User: The target is a lysozyme inhibitor LprI family protein from Pseudomonadota, or possibly one domain of it.

Target sequence: MHAKTSKALMAELTPARKKQLQTAQRLWLQYRDANCHFYADPDGGTAAGVAAADCVLQMTANRARELTGLR

Starting minibinder, 93 residues: DEEEEEEEEIDEEELEEKAKKIKKKLKKLLKKIKKILKKKKKKKNPKKKIILALLERIADRLEDLIEVVRKNPFPFNIESAVEILEKFLKKYI

Folding the sequences together gives this model.
């Protein structure tokens, strides 16, 4: 079940609420990268790098679902 | 007017254009992974099995993400993750 696109959600937000969301998204991106960097062991070779990439993809998809269900 | 007061702006048209570009890259990457999985899924080598299982998980994530990106033009900055996966495929194909 996929509710709304974020485009539809953005259209419903006031300018102030859009700014709050942009700020939250910027901070979330920093958190995501730091969290997934923990999984990317520089000495772990290719598997560690792929694990970090997988972490990014998973967290991104989860975040997009969260934003779609935003109330 | 906007060059000094703030650098915080959202341009929905610009976000949508970026989303289209990354969606295209995700689809290309997904196709490449699916071809690998289809040709090599029958191998019994334990190391190949682990790599193939990882690629299956990544393919599932890409399918999910492509759908989400189509509906969500937010900036997700996933280009570096795509690049890592592209380099991985070049090395281990």
């Amino acid at each position: 079940m996929h509710a709304k696109t974020s485009k539809a959600l953005m259209a419903e937000l006031t300018p102030a609420r859009k700014k709050q969301l942009q700020t939250a998204q910027r901070l979330w991106l920093q958190y995501r990268d730091a969290n997934c960097h923990f999984y990317a062991d520089p000495d772990g070779g290719t598997a560690a790098g792929v694990a970090a990439a997988d972490c990014v993809l998973q967290m991104t998809a989860n975040r997009a679902r969260e934003l779609t269900g935003l109330r | 007017d906007e060059e000094e007061e703030e650098e915080e702006e959202i341009d929905e048209e610009e976000l949508e254009e970026k989303a289209k570009k990354i969606k295209k890259k995700l689809k290309k990457l997904l196709k490449k992974i699916k071809k690998i999985l289809k040709k090599k899924k029958k191998k019994k080598n334990p190391k190949k099995k682990i790599i193939l299982a990882l690629l299956e998980r990544i393919a599932d994530r890409l399918e999910d993400l492509i759908e989400v990106v189509r509906k969500n033009p937010f900036p997700f900055n996933i280009e570096s993750a795509v690049e890592i996966l592209e380099k991985f495929l070049k090395k281990y194909i």

Where do the two meet?

Advisor: The site is mostly helical. The binder's second and third helices cover a nonpolar strip that includes target Val50, Ala53, Leu57 and Ala64. Beside it, binder Arg57 and Asp64 form salt bridges with target Asp54 and Arg65, respectively, while binder Phe74 reaches from a loop to target Met10 and Leu21. All structures and binding changes here are computed predictions, not measurements.

User: With the starting design as the reference, does the binder mutation Glu6→Asn improve recognition of the target?

Advisor: No, predicted recognition is essentially unaffected. This loop glutamate only grazes target Lys19, and asparagine makes no lasting contact. Binder Asn72 gains a hydrogen bond to the backbone of target Ala64, without evident benefit. The reference changes only when a candidate improves on it, so it stays.

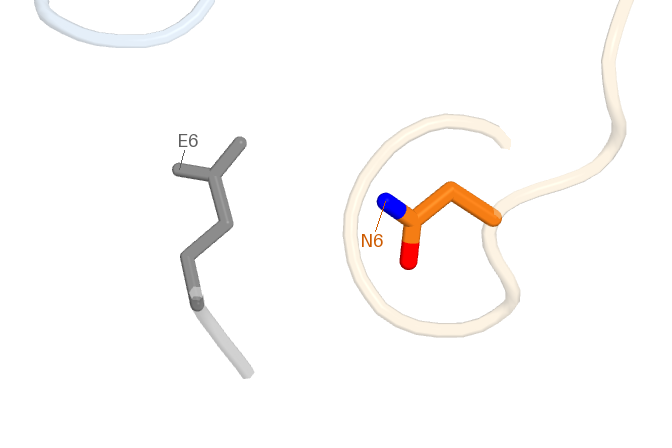
Glu6→Asn, with the old binder overlaid on the new pose, the old side chain gray and the new one orange; target residues, otherwise blue, are too distant to appear. These views use one predicted model apiece and draw its polar contacts as dashes; some don't hold up in repeat predictions, and the text doesn't count them.

User: Is the interaction likely to be reinforced by Ile10→Lys?

Advisor: No, it is likely left as is. The loop isoleucine rests against target Gln22, whereas lysine finds no steady partner, suggesting that this contact is dispensable.

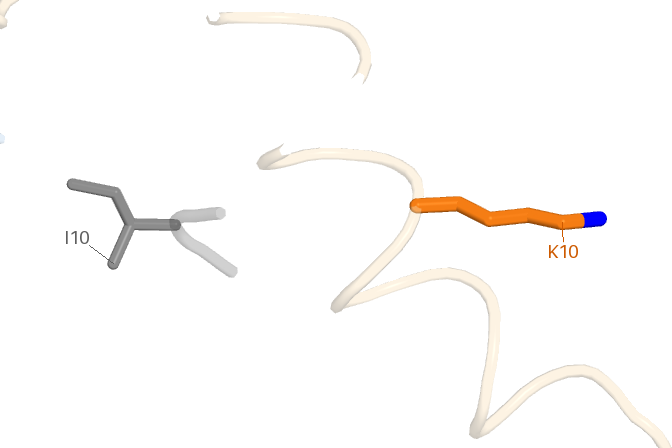
Ile10→Lys, with the old binder overlaid on the new pose and no target residue near enough to draw.

User: Characterise the effect of Arg61→His on binding.

Advisor: Favourable: predicted binding improves. In helix 2, arginine lies against target Leu57 and Gln58. Histidine keeps the Gln58 contact and adds a hydrogen bond to target Asp54, so the compact ring may fit this polar edge better than the long arginine. This candidate becomes the reference.

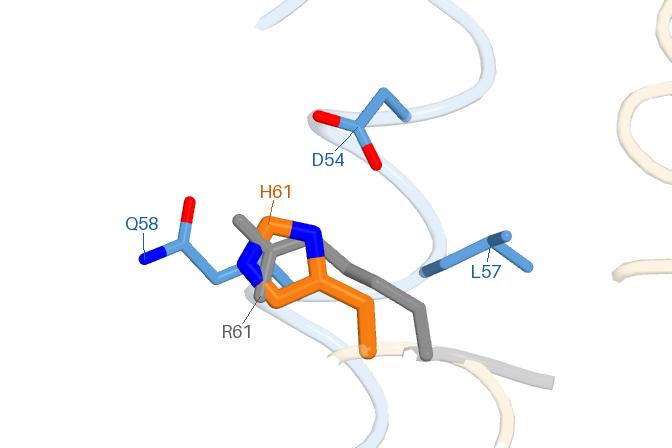
Arg61→His beside target Asp54, Leu57 and Gln58.

User: Do Glu16→Lys and Arg57→Lys together confer improved recognition?

Advisor: No, predicted recognition worsens greatly. In the reference, Glu16 in helix 1 has no stable target contact, while Arg57 in helix 2 pairs with target Asp54. The candidate cannot be placed reliably on the target, so its contacts are unknown. Lysine may fail to reproduce arginine's salt bridge geometry, but the charge reversal at position 16 could also be responsible.

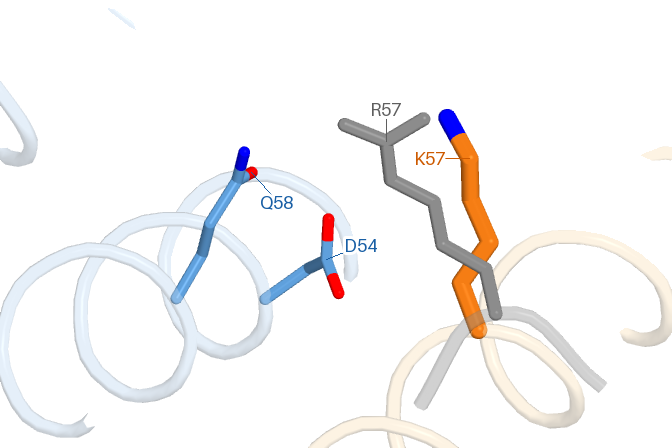
Arg57→Lys with target Asp54 and Gln58.

User: Are Glu7→Arg, Glu16→Asp and Lys91→Leu likely to reinforce the interaction?

Advisor: No, it is expected to stay much the same. Binder positions 7, in a loop, and 16 have no persistent target contact before or after. In helix 3, leucine gives up only Lys91's faint touch on target Thr46.

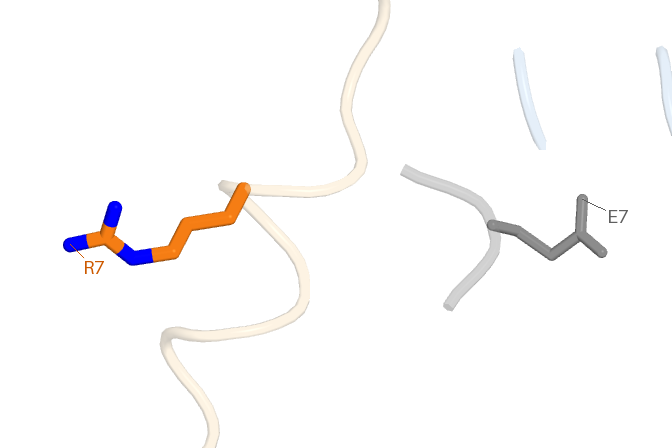
Glu7→Arg, with the old binder superimposed on the new pose and no target residue within drawing range.

User: How would you characterise the effect of Ile58→Asn?

Advisor: Unfavourable: modelled binding suffers. Isoleucine in helix 2 sits against target Asp54. Asparagine keeps that contact and even adds hydrogen bonds with it involving backbone atoms. A plausible explanation is that these do not repay the cost of stripping water from an amide beside the nonpolar strip.

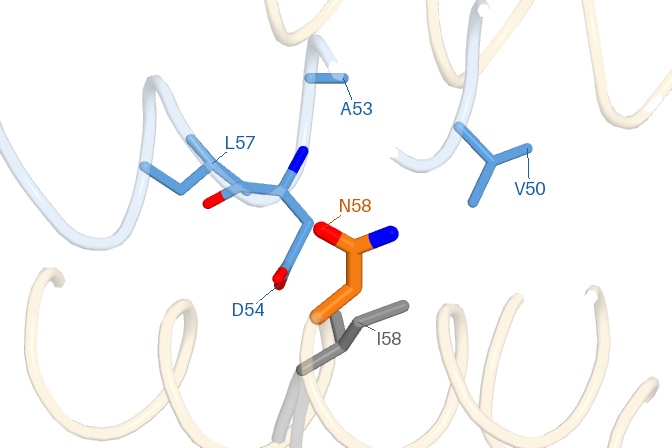
Ile58→Asn among target Val50, Ala53, Asp54 and Leu57.

User: Does combining Glu4→Val, His61→Ile and Phe88→Tyr improve recognition?

Advisor: No, computed recognition is about the same. Loop position 4 stays out of contact. Ile61 loses the hydrogen bond to target Asp54 and lies against Leu57 and Gln58, while position 88 in helix 3 moves from target Thr46 and Val50 to Gly49, Ala52 and Ala53. The binder also shifts on the target, so gains and losses may cancel. The reference keeps His61.

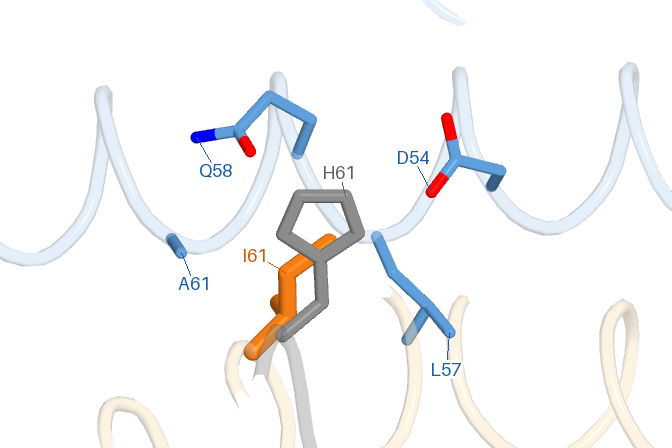
His61→Ile with target Asp54, Leu57, Gln58 and Ala61.

User: Is the interaction likely to be strengthened by Glu8→Pro, Leu62→Ser and Lys91→Arg?

Advisor: No, it is predicted to be undermined. Leu62 in helix 2 presses against target Leu57, which serine hardly reaches. Loop position 8, previously unengaged, gains a hydrogen bond from its backbone to target Gln22, and position 91 still just brushes target Thr46. Lost nonpolar packing at 62 seems the likeliest cause, though that mutation is not isolated.

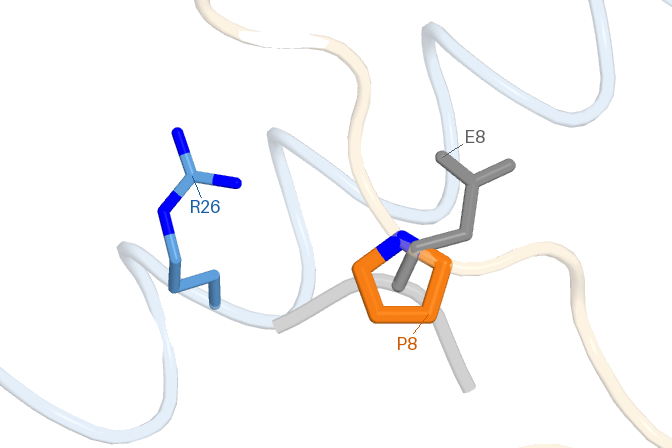
Glu8→Pro near target Arg26.

User: Describe the effect of Asp64→Val on binding.

Advisor: Neutral: predicted binding is essentially unaltered. This helix 2 position trades its salt bridge with target Arg65 for packing against target Ala61 and Arg65. Either the packing compensates or the bridge contributes little.

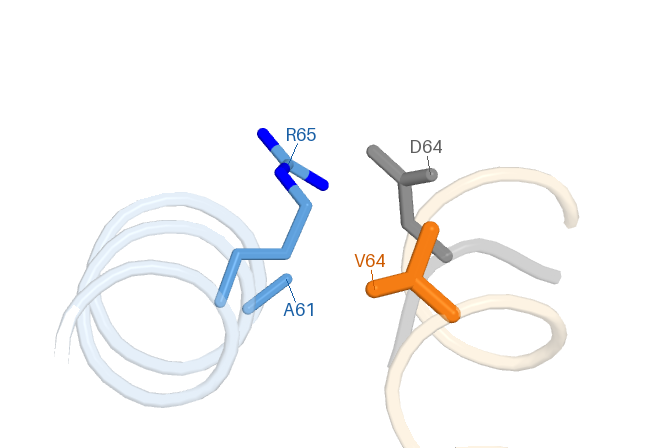
Asp64→Val beside target Ala61 and Arg65.

User: Does Phe74→Trp confer better recognition?

Advisor: No, recognition is modelled as unaffected. In the reference, this loop phenylalanine touches target Met10, Leu21 and Leu67. Tryptophan keeps those partners and adds target Ser6, so the patch seems to accept a larger ring without rewarding it.

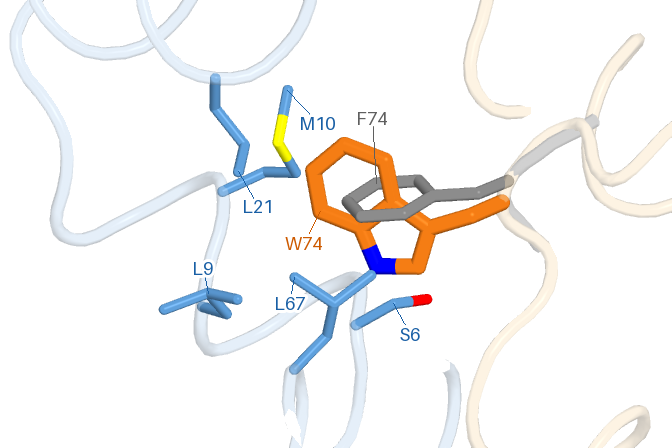
Phe74→Trp among target Ser6, Leu9, Met10, Leu21 and Leu67.

User: Is Asn72→Thr likely to reinforce the interaction?

Advisor: No, little change is expected. The loop asparagine touches target Ser6 and Ala64 and hydrogen bonds to the Ala64 backbone. Threonine stays against Ala64 but bonds through its own backbone to Ser6, apparently an even exchange.

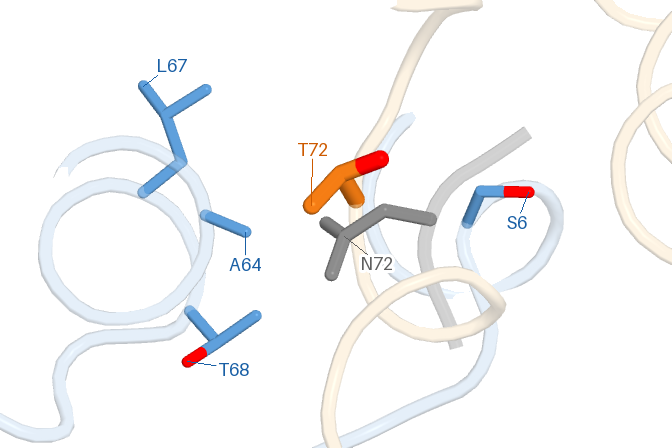
Asn72→Thr with target Ser6, Ala64, Leu67 and Thr68.

User: Characterise the joint effect of Leu52→Val, Asn72→Thr and Phe88→Tyr.

Advisor: Favourable: computed binding improves. Position 52 in helix 2 has no steady target contact either way. Thr72 keeps only the packing against target Ala64, and Tyr88 exchanges target Thr46 and Val50 for Gly49 and Ala52. Elsewhere, binder His61 gains contact with target Leu57, and binder Pro73 with target Leu67.

Thr72 is neutral alone and Tyr88 appears in a neutral combination, so no single cause stands out. All three mutations enter the reference.

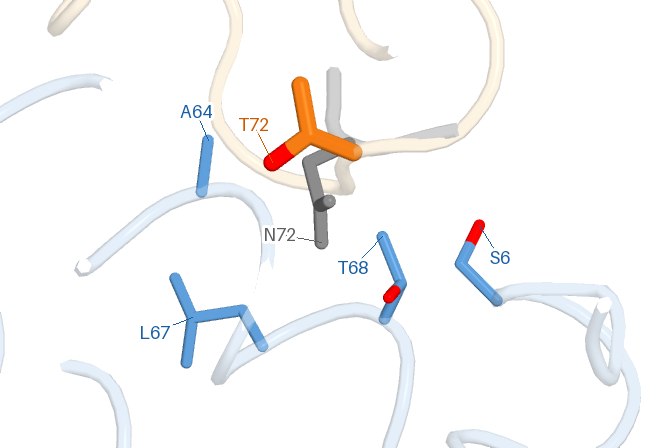
Asn72→Thr in the combined candidate, with target Ser6, Ala64, Leu67 and Thr68.

User: Do Phe74→Tyr and Leu85→Ala confer improved recognition?

Advisor: Yes, predicted recognition improves greatly. Tyr74 touches target Leu21, Gln25 and Leu67, just as phenylalanine does in the reference. In helix 3, Leu85 touches target Leu57, whereas alanine meets both Ala53 and Leu57. Binder Thr72 gains a hydrogen bond to the backbone of target Ala64, binder Asn77 gains one to target Gln25, and binder Tyr88 reaches target Ala40.

The smaller side chain may let helix 3 settle more snugly, although this candidate cannot separate the two mutations. Both join the reference.

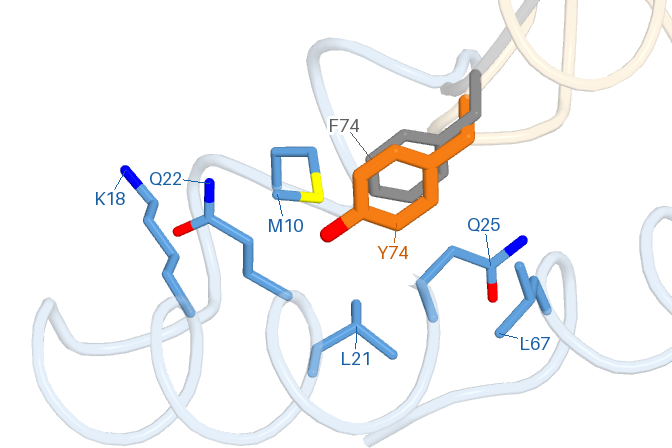
Phe74→Tyr among target Met10, Lys18, Leu21, Gln22, Gln25 and Leu67.

User: Are Arg70→Gly and Tyr74→Phe likely to reinforce the interaction?

Advisor: No, it is predicted to remain about as it is. Arg70, near the end of helix 2, shares a backbone hydrogen bond with target Ser6, while glycine only skims target Thr5 and Ser6. Phe74 keeps tyrosine's partners and adds target Gln22, and binder Tyr88 gains a hydrogen bond to target His37. The hydroxyl at 74 thus seems dispensable, which points to Ala85 for the preceding gain, though the change at 70 leaves some doubt.

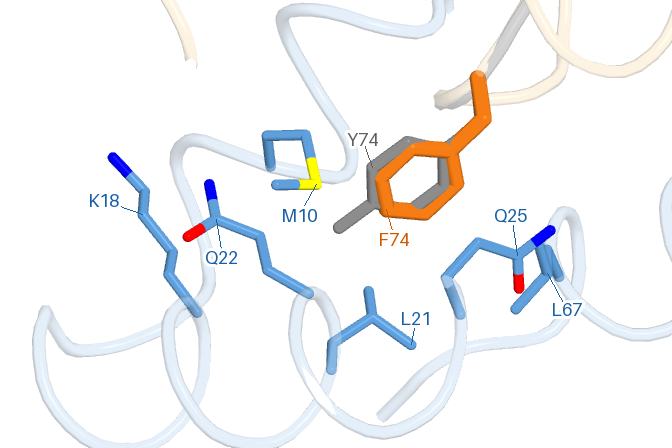
Tyr74→Phe among target Met10, Lys18, Leu21, Gln22, Gln25 and Leu67.

User: What is the effect of Glu4→Val, Glu56→Lys and Val68→Met on binding?

Advisor: Neutral: modelled binding is about the same. Binder positions 4 and 56 remain unengaged. In helix 2, Met68 keeps valine's contact with target Ala64 and extends to Arg65, but binder Thr72 loses its hold on Ala64, perhaps offsetting that addition.

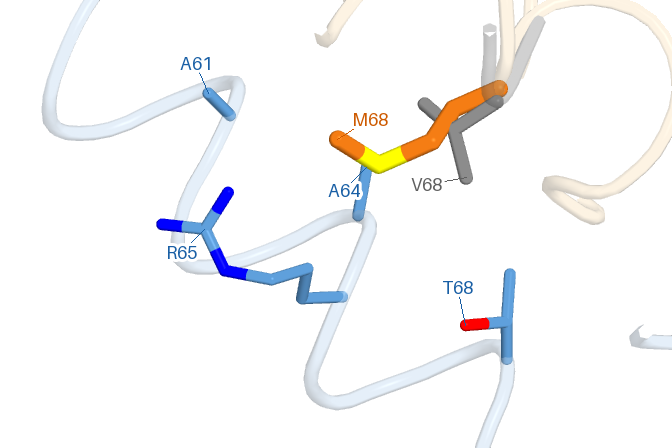
Val68→Met beside target Ala61, Ala64, Arg65 and Thr68.

User: Does recognition improve with Glu12→Gln, Leu65→Gln and Lys71→Leu?

Advisor: No, it is predicted to worsen. Position 12 in helix 1 still touches target Lys7 but loses their salt bridge. In helix 2, Gln65 keeps contact with target Ala61, loses Thr60 and hydrogen bonds to the Leu57 backbone, while position 71 moves from target Ala3 to Thr68. Binder Val68 and Thr72 both let go of target Ala64. The lost charge pair and a polar group on the nonpolar strip are both plausible causes. The reference stands.

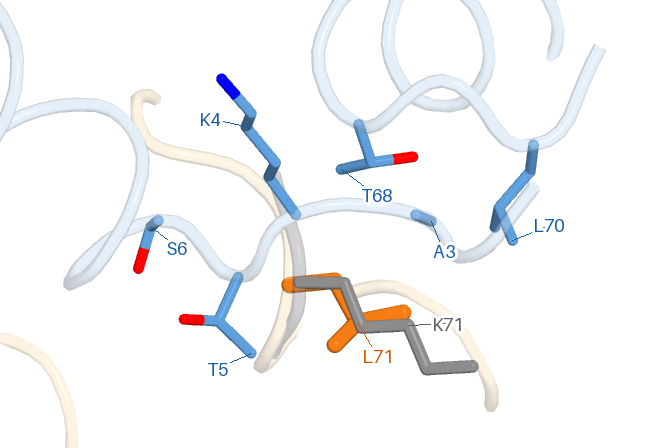
Lys71→Leu with target Ala3, Lys4, Thr5, Ser6, Thr68 and Leu70.

User: Which design is best overall?

Advisor: The one carrying Leu52→Val, Arg61→His, Asn72→Thr, Phe74→Tyr, Leu85→Ala and Phe88→Tyr. Its predicted binding is far better than the starting design's, and its interface is modelled with confidence.

Final sequence: DEEEEEEEEIDEEELEEKAKKIKKKLKKLLKKIKKILKKKKKKKNPKKKIIVALLERIADHLEDLIEVVRKTPYPFNIESAVEIAEKYLKKYI

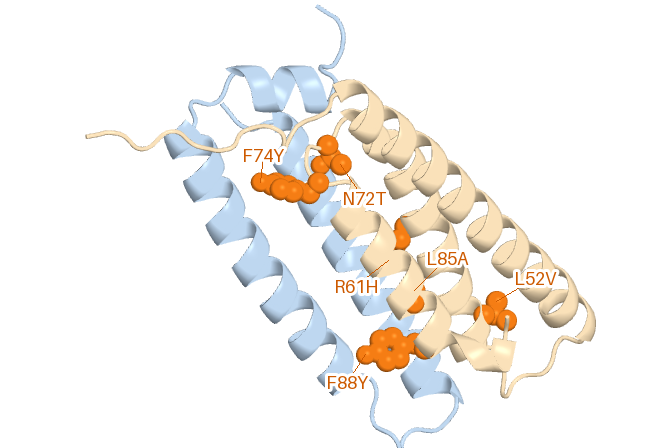
The whole final complex, with the target pale blue, the binder pale orange and side chains that differ from the start as orange spheres.

User: What does this target want from a binder?

Advisor: The predictions favour nonpolar side chains at binder Ile58, Leu62 and Leu65, covering the target strip from Ala53 to Ala61, with binder Arg57 and His61 engaging target Asp54 alongside. On helix 3, they favour a small Ala85 against target Ala53 and Leu57, and Tyr88 over target Gly49 and Ala52, though the support for both comes from combined mutations. Binder position 74 accepts any of the three aromatic residues tried against target Leu21 and Leu67.

They disfavour asparagine at binder position 58, despite its extra hydrogen bonds. Less certainly, because other mutations come with them, they also disfavour polar replacements at 62 and 65, lysine at 57 and loss of the Glu12 charge that pairs with target Lys7. The mutations tried in the binder's opening loop bring no predicted gain.